# Substitutions in a minibinder against a barstar domain-containing protein

The target was a barstar domain-containing protein from an unclassified Candidatus Arthromitus, possibly a single domain of it: MEFESIVLIHRKEGRFLEEGYRIKVETCFENIKSFYEENGLVFLVLNLEEEFTDEKFDEIFEKFCYDDFDKLDVKIYPKDNEYYPTFIVEMKNNCKDVLQEKINNILELFMEKVVKIYCNDI

The starting design was a 67-residue minibinder: NDELDHVAIRIVMARAEEEGIINPELLSLHFSGGTWKARLELEDGSEREFVFPDEVVEYVLSLEKNQ

In silico complex, binder last:
């Protein structure tokens, strides 16, 4: 089975370095727009690549349960002024093996939120 | 293997230089189905995508190692 992967891009002073390594992605591969490290912090940028009405767009950000991510020791917050609903996940850098597990835990939780958004039971 | 990932990044930068792209920012580098996809942001805020097969990355790395 082929693995989908995303490279952790290392940045310094706003410039990226020619260094990085792959993290295997188990879910939400298509939702990852950026994945980089700068100044000891790792950023994972996730979006929903679907057009929504303005009302649904606002509802998504309002109803998204950001606090569920606290148990993963990360911050998640909306990124304004994007065409698609976009979230930034911010965490402390760590070794590859720890990030590998943490990123996939984050993406699994994100998938649960995405399913609720698309299946809007209410 | 980190060595392949470093080579992939260098290939992206080399292609950007060949196309005359000035001060590109590498937004993402994805690998799926034997294919690398890189998204770059140009100085004007537009995006450019490079796509290349893993065979290119592996070939470059193999030349560097001993053959």
């Amino acid at each position: 089975m082929e693995f989908e992967s995303i490279v952790l891009i290392h940045r310094k002073e706003g410039r990226f370095l020619e260094e990085g390594y792959r993290i295997k992605v188990e879910t939400c591969f298509e939702n990852i727009k950026s994945f980089y490290e700068e100044n000891g912090l790792v950023f994972l940028v996730l979006n929903l690549e679907e057009e929504f009405t303005d009302e649904k767009f606002d509802e998504i950000f309002e109803k998204f349960c950001y606090d569920d991510f606290d148990k993963l020791d990360v911050k998640i917050y909306p990124k304004d002024n994007e065409y698609y609903p976009t979230f930034i996940v911010e965490m402390k850098n760590n070794c590859k093996d720890v990030l590998q597990e943490k990123i996939n835990n984050i993406l699994e939780l994100f998938m649960e939120k995405v399913v609720k958004i698309y299946c809007n039971d209410i | 293997n980190d060595e392949l990932d470093h080579v992939a990044i260098r290939i992206v930068m080399a292609r950007a230089e060949e196309e005359g792209i000035i001060n590109p920012e590498l937004l993402s580098l994805h690998f799926s189905g034997g294919t690398w996809k890189a998204r770059l942001e140009l100085e004007d805020g537009s995006e450019r995508e490079f796509v290349f097969p893993d065979e290119v990355v592996e070939y470059v790395l193999s030349l560097e190692k001993n053959q």

The binder met the site with its first helix and its sheet. Its first strand paired, backbone to backbone, with target S5 and V7, and also reached target F29, I32 and S34. The helix lay along the target stretch from F16 to R22, mostly a loop, which included the acidic E18 and E19. All structures and binding effects here were computed and would need confirming by experiment.

Each round made one substitution in the working design, meaning the best design up to that point.

Round 1. L29E replaced a leucine in the binder's first strand that packed against target V7 and shared a backbone hydrogen bond with it. According to the prediction, the variant bound far worse than the working design, and it was set aside. No reliable bound arrangement emerged. A carboxylate beside a valine would probably give up water with nothing to compensate it.

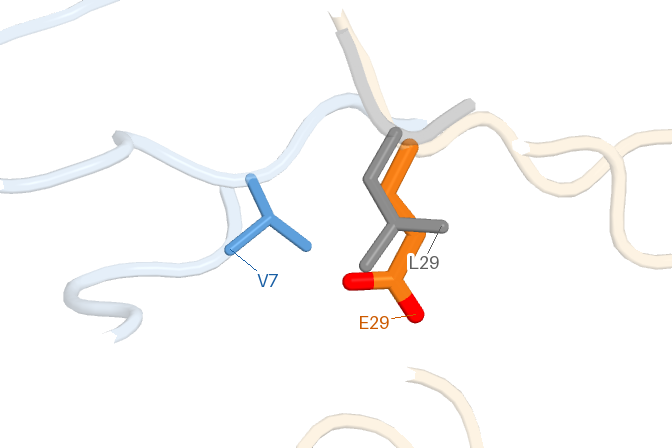
Close-up of L29E beside target V7, with the old side chain in gray, the new one in orange and the target in blue. These views use one predicted model apiece and draw its polar contacts as dashes; the description keeps to bonds found in a majority of the models.

Round 2. R10L changed a first-helix arginine that rested against target E18. With R10L, the binder was expected to bind much less avidly, so the arginine stayed. Leucine made no lasting target contact, while binder H6 lost its hold on target G20 and binder D2 its salt bridge to target K96. A long, positive side chain probably suited this acidic loop and helped seat the helix.

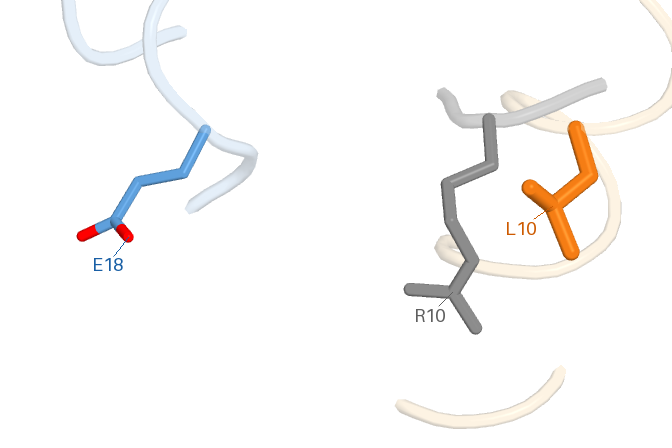
Close-up of R10L with target E18.

Round 3. D2E lengthened an aspartate at the start of the binder's first helix, which touched target Y21 and formed a salt bridge with target K96. The predicted affinity roughly equalled that of the working design, which was kept. Glutamate still touched target Y21 but lacked the salt bridge, suggesting that this charge pair contributed little.

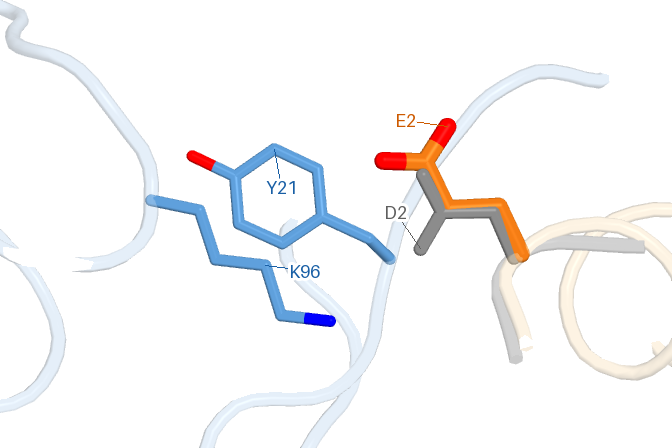
Close-up of D2E with target Y21 and K96.

Round 4. H6N replaced a first-helix histidine that lay against target E19 and G20 and hydrogen-bonded to the G20 backbone. Introducing it brought no clear shift in modelled binding, and it was not adopted. Asparagine kept the hydrogen bond and the contact with target E19. Its amide could apparently stand in for the ring as a donor.

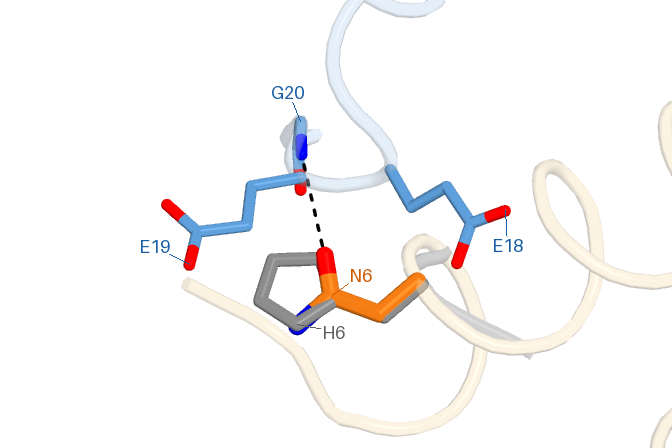
Close-up of H6N with target E18, E19 and G20.

Round 5. E25I removed a first-strand glutamate that formed a salt bridge with target R11. Versus the working design, the variant was predicted to be the stronger binder, and it became the new working design. Isoleucine only grazed target R11 and G14, but binder L26 gained a backbone hydrogen bond to R11, and binder M13 now touched target E18. Salt bridges often barely repay the cost of shedding water, so an uncharged residue comfortable in a strand may have fitted better.

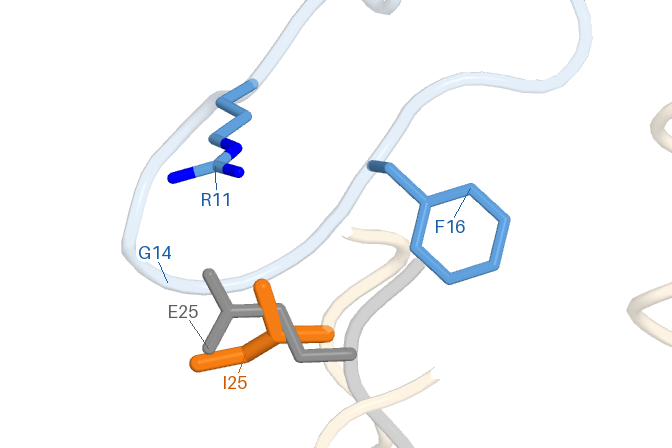
Close-up of E25I with target R11, G14 and F16.

Round 6. N23L changed a binder loop asparagine that hydrogen-bonded to target R15. The prediction had the variant binding far worse than the working design, and it was dropped. Leucine lay against target R15 but could not make that bond. Farther off, binder D5 lost contacts with target Y21 and R22, and binder D2 parted from target K96. The asparagine may have shaped the loop as well as supplying a polar partner.

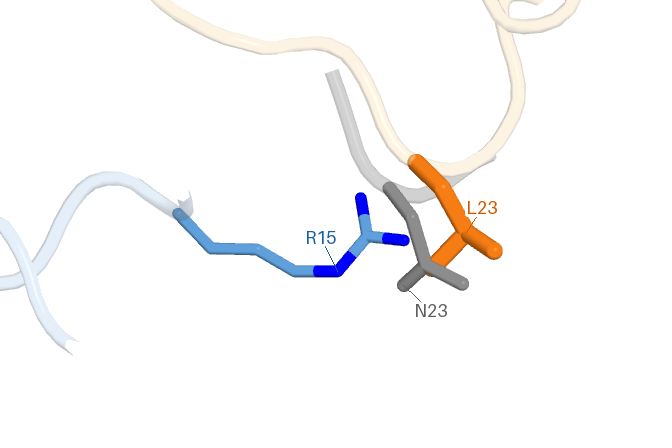
Close-up of N23L with target R15.

Round 7. L26Y enlarged a first-strand leucine that packed against target I9 and F16 and made the backbone hydrogen bond to target R11. With L26Y, the modelled binder bound less avidly, so leucine was retained. The binder docked differently, with tyrosine against target I6, I32, K33, S34 and F35. The ring probably did not fit where leucine had sat, and its new neighbours did not make up the loss.

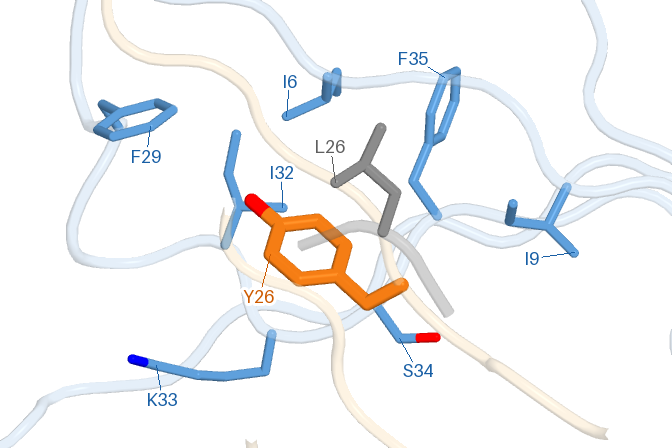
Close-up of L26Y with target I6, I9, F29, I32, K33, S34 and F35, the old binder laid onto the new pose.

Round 8. L26A shortened the same leucine, the partner of target I9 and F16. The computed affinity trailed that of the working design by a wide margin, and the variant was discarded. Alanine only brushed target I9, K33 and S34, and the binder slid so that its L27 paired with target V7. Taken with tyrosine, this suggested that a medium-sized hydrophobic side chain here held the strand in register.

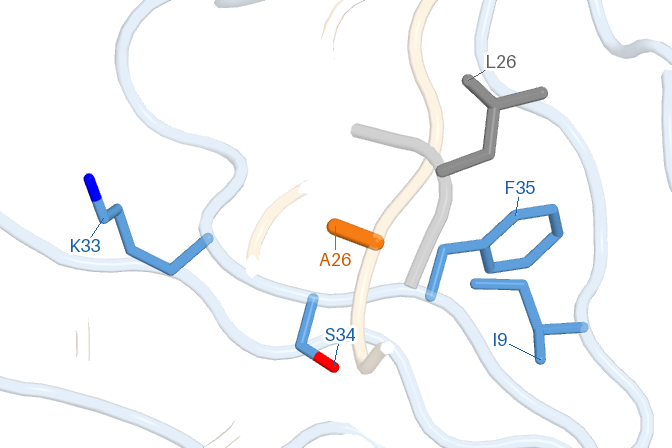
Close-up of L26A with target I9, K33, S34 and F35, the old binder laid onto the new pose.

Round 9. D2W put a large aromatic residue in place of the first-helix aspartate that paired with target K96. Introducing it produced a steep decline in predicted binding, and it was not kept. Tryptophan found no stable contact, and binder D5, H6 and M13 lost their packing against target Y21, G20 and E18, respectively. Since glutamate had lost the salt bridge harmlessly, the likelier cause was a bulky ring unsettling the helix.

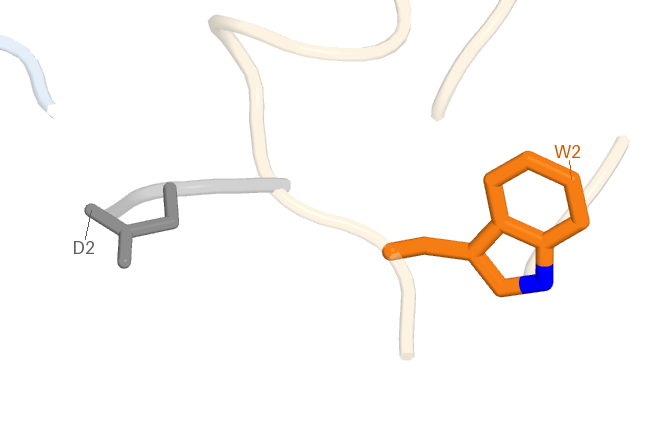
Close-up of D2W, the old binder laid onto the new pose, with no target residue near enough to draw.

Round 10. F31T replaced a first-strand phenylalanine whose backbone hydrogen-bonded to that of target S5. Against the working design, the variant was predicted to be much the weaker binder, and it was set aside. Threonine kept the backbone bond, yet binder D2 and D5 lost contacts with target K96, Y21 and R22. The ring may have supported the binder's own helix, although the contacts alone could not establish this.

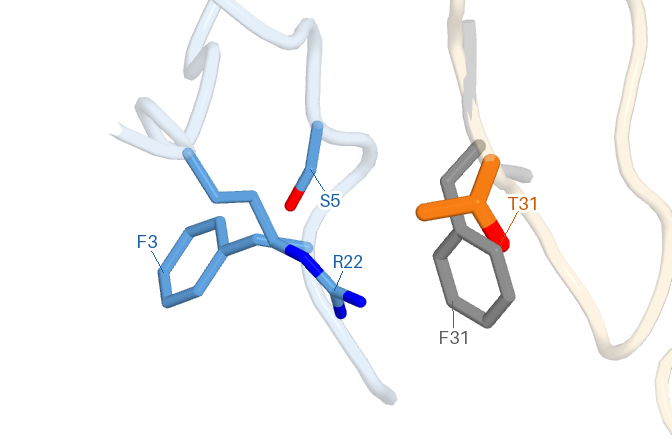
Close-up of F31T with target F3, S5 and R22.

Round 11. I25W enlarged the first-strand isoleucine that grazed target R11 and G14. According to the prediction, the variant bound much like the working design, so isoleucine stayed. Tryptophan packed against target R11 and Y36, while binder L26 lost its backbone hydrogen bond to R11. These changes may have cancelled, or the main benefit at this position may simply have been removing the glutamate.

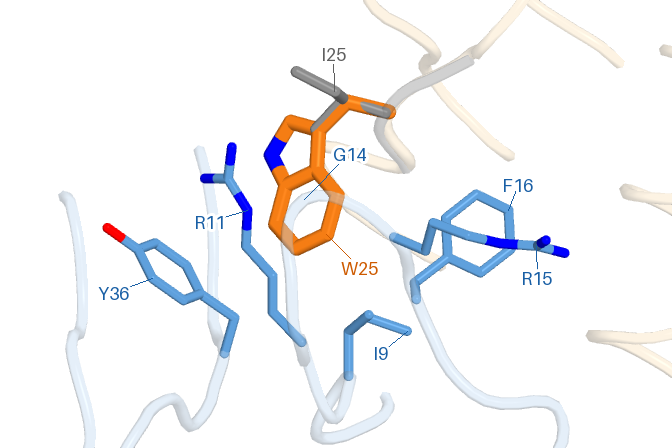
Close-up of I25W with target I9, R11, G14, R15, F16 and Y36.

Round 12. K65L changed a lysine in the binder's second helix that had no regular contact with the target. With K65L, the binder was expected to bind about as before, and the working design stood. Leucine made no lasting contact either, presumably because the position lay outside the interface.

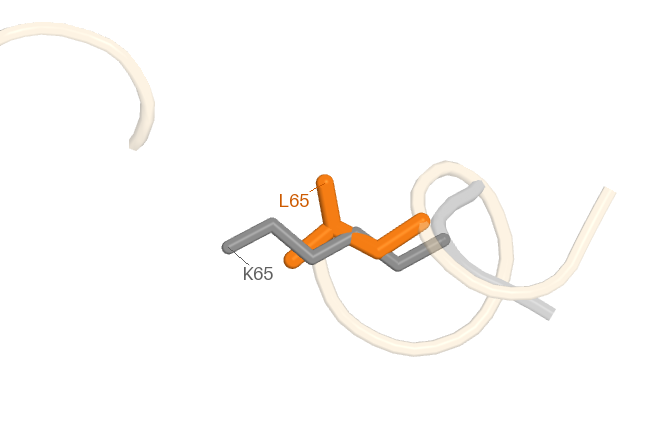
Close-up of K65L, with no target residue near enough to draw.

Round 13. H6N was tried again, now alongside I25, where the histidine packed against target E19 and G20 and hydrogen-bonded to the backbones of target E18 and G20. The predicted affinity about matched that of the working design, and histidine remained. Asparagine kept only the bond to target G20, so the other contacts seemed dispensable.

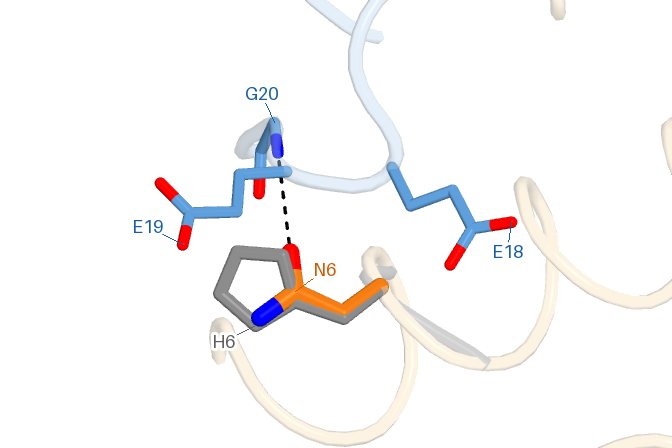
Close-up of H6N with target E18, E19 and G20.

Round 14. M13L replaced a first-helix methionine that rested on target F16 and E18. The substitution brought no real shift in computed binding and was not carried forward. Leucine touched the same residues, as might be expected when one nonpolar side chain replaced another of similar size.

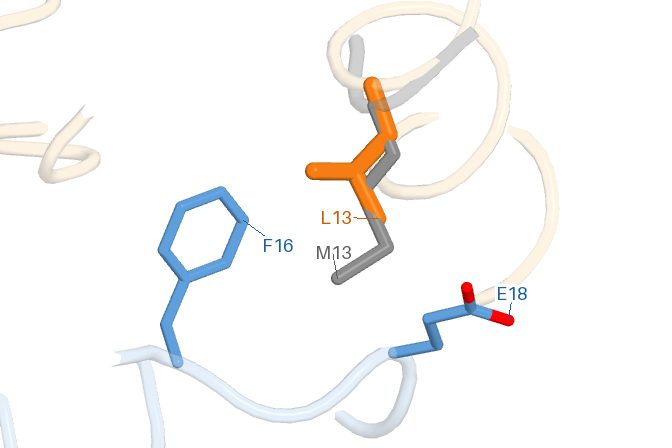
Close-up of M13L with target F16 and E18.

Round 15. L29R put a positive charge at the first-strand leucine that paired with and packed against target V7. Versus the working design, the variant was by prediction a far weaker binder, and leucine stayed. The binder shifted, so that its new arginine paired by the backbone with target S5 and came near the like charge of target R22. Both charges had now fared badly here, suggesting that target V7 needed a nonpolar partner.

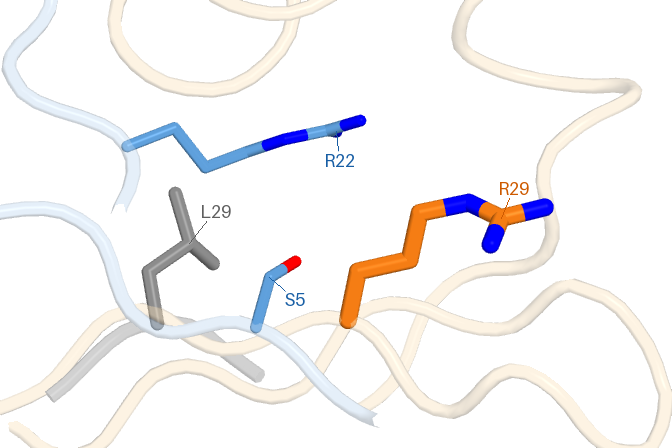
Close-up of L29R with target S5 and R22, the old binder laid onto the new pose.

Round 16. M13R exchanged the first-helix methionine lying on target F16 and E18 for arginine. The prediction had the variant binding better than the working design, which it replaced. Arginine preserved that packing and added a salt bridge to target E18 and a hydrogen bond to the backbone of target F16. Leucine had offered packing alone without a gain, so the charged tip was the likely source of the benefit.

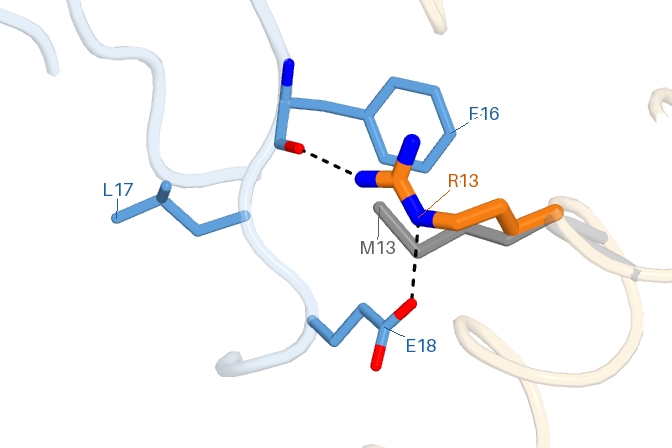
Close-up of M13R with target F16, L17 and E18.

Round 17. H6R replaced the first-helix histidine that touched target E19 and G20 and hydrogen-bonded to the G20 backbone. With H6R, the modelled binder bound about as avidly as before, and the substitution was not adopted. Arginine touched target E19 without forming a salt bridge, the bond to G20 disappeared, and binder I9 lost contact with E19. As with asparagine, the exact contacts here seemed to matter little.

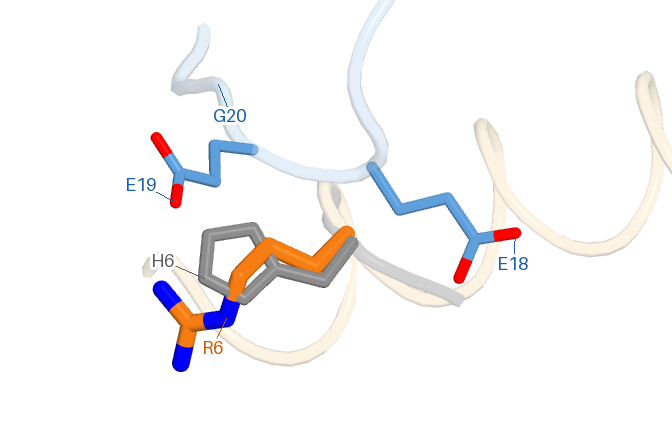
Close-up of H6R with target E18, E19 and G20.

Round 18. D2R reversed the charge of the first-helix aspartate that touched target Y21 and paired with target K96. The predicted affinity was level with that of the working design, which remained unchanged. Arginine lost the salt bridge but, like glutamate and unlike tryptophan, stayed against target Y21. A polar side chain of either charge appeared sufficient.

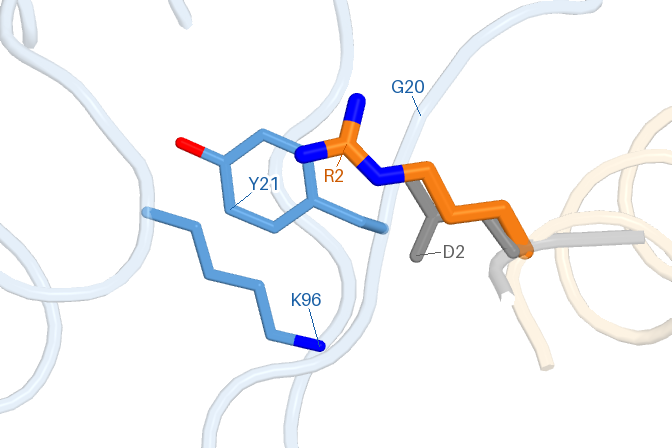
Close-up of D2R with target G20, Y21 and K96.

The best design overall carried E25I and M13R and was predicted to bind far better than the starting design, with a confidently modelled interface: NDELDHVAIRIVRARAEEEGIINPILLSLHFSGGTWKARLELEDGSEREFVFPDEVVEYVLSLEKNQ

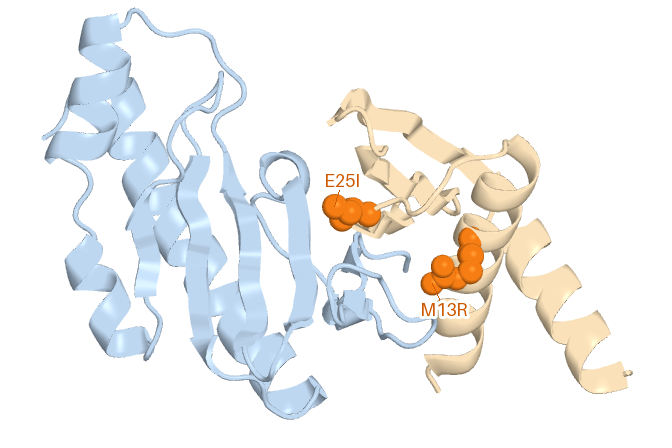
The whole final complex, with the target in pale blue, the binder in pale orange and the side chains that differ from the start as orange spheres.

The predictions favored a binder strand paired with target S5 and V7 and anchored by nonpolar side chains: binder L26 against target I9 and F16, and binder L29 against target V7. Binder F31 was also preferred, perhaps for structural support. At binder position 25, uncharged isoleucine or tryptophan was favored over glutamate. Along the helix, the predictions favored arginine at binder positions 10 and 13, facing target E18, and in the following loop they favored binder N23 as a polar partner for target R15.

Binder position 6 accepted several polar residues, position 2 either charge, and position 65 a leucine. The changes to avoid, by these predictions, were a charge at binder position 29, a tiny or bulky aromatic residue at 26, threonine at 31, leucine at 10 or 23, and tryptophan at 2.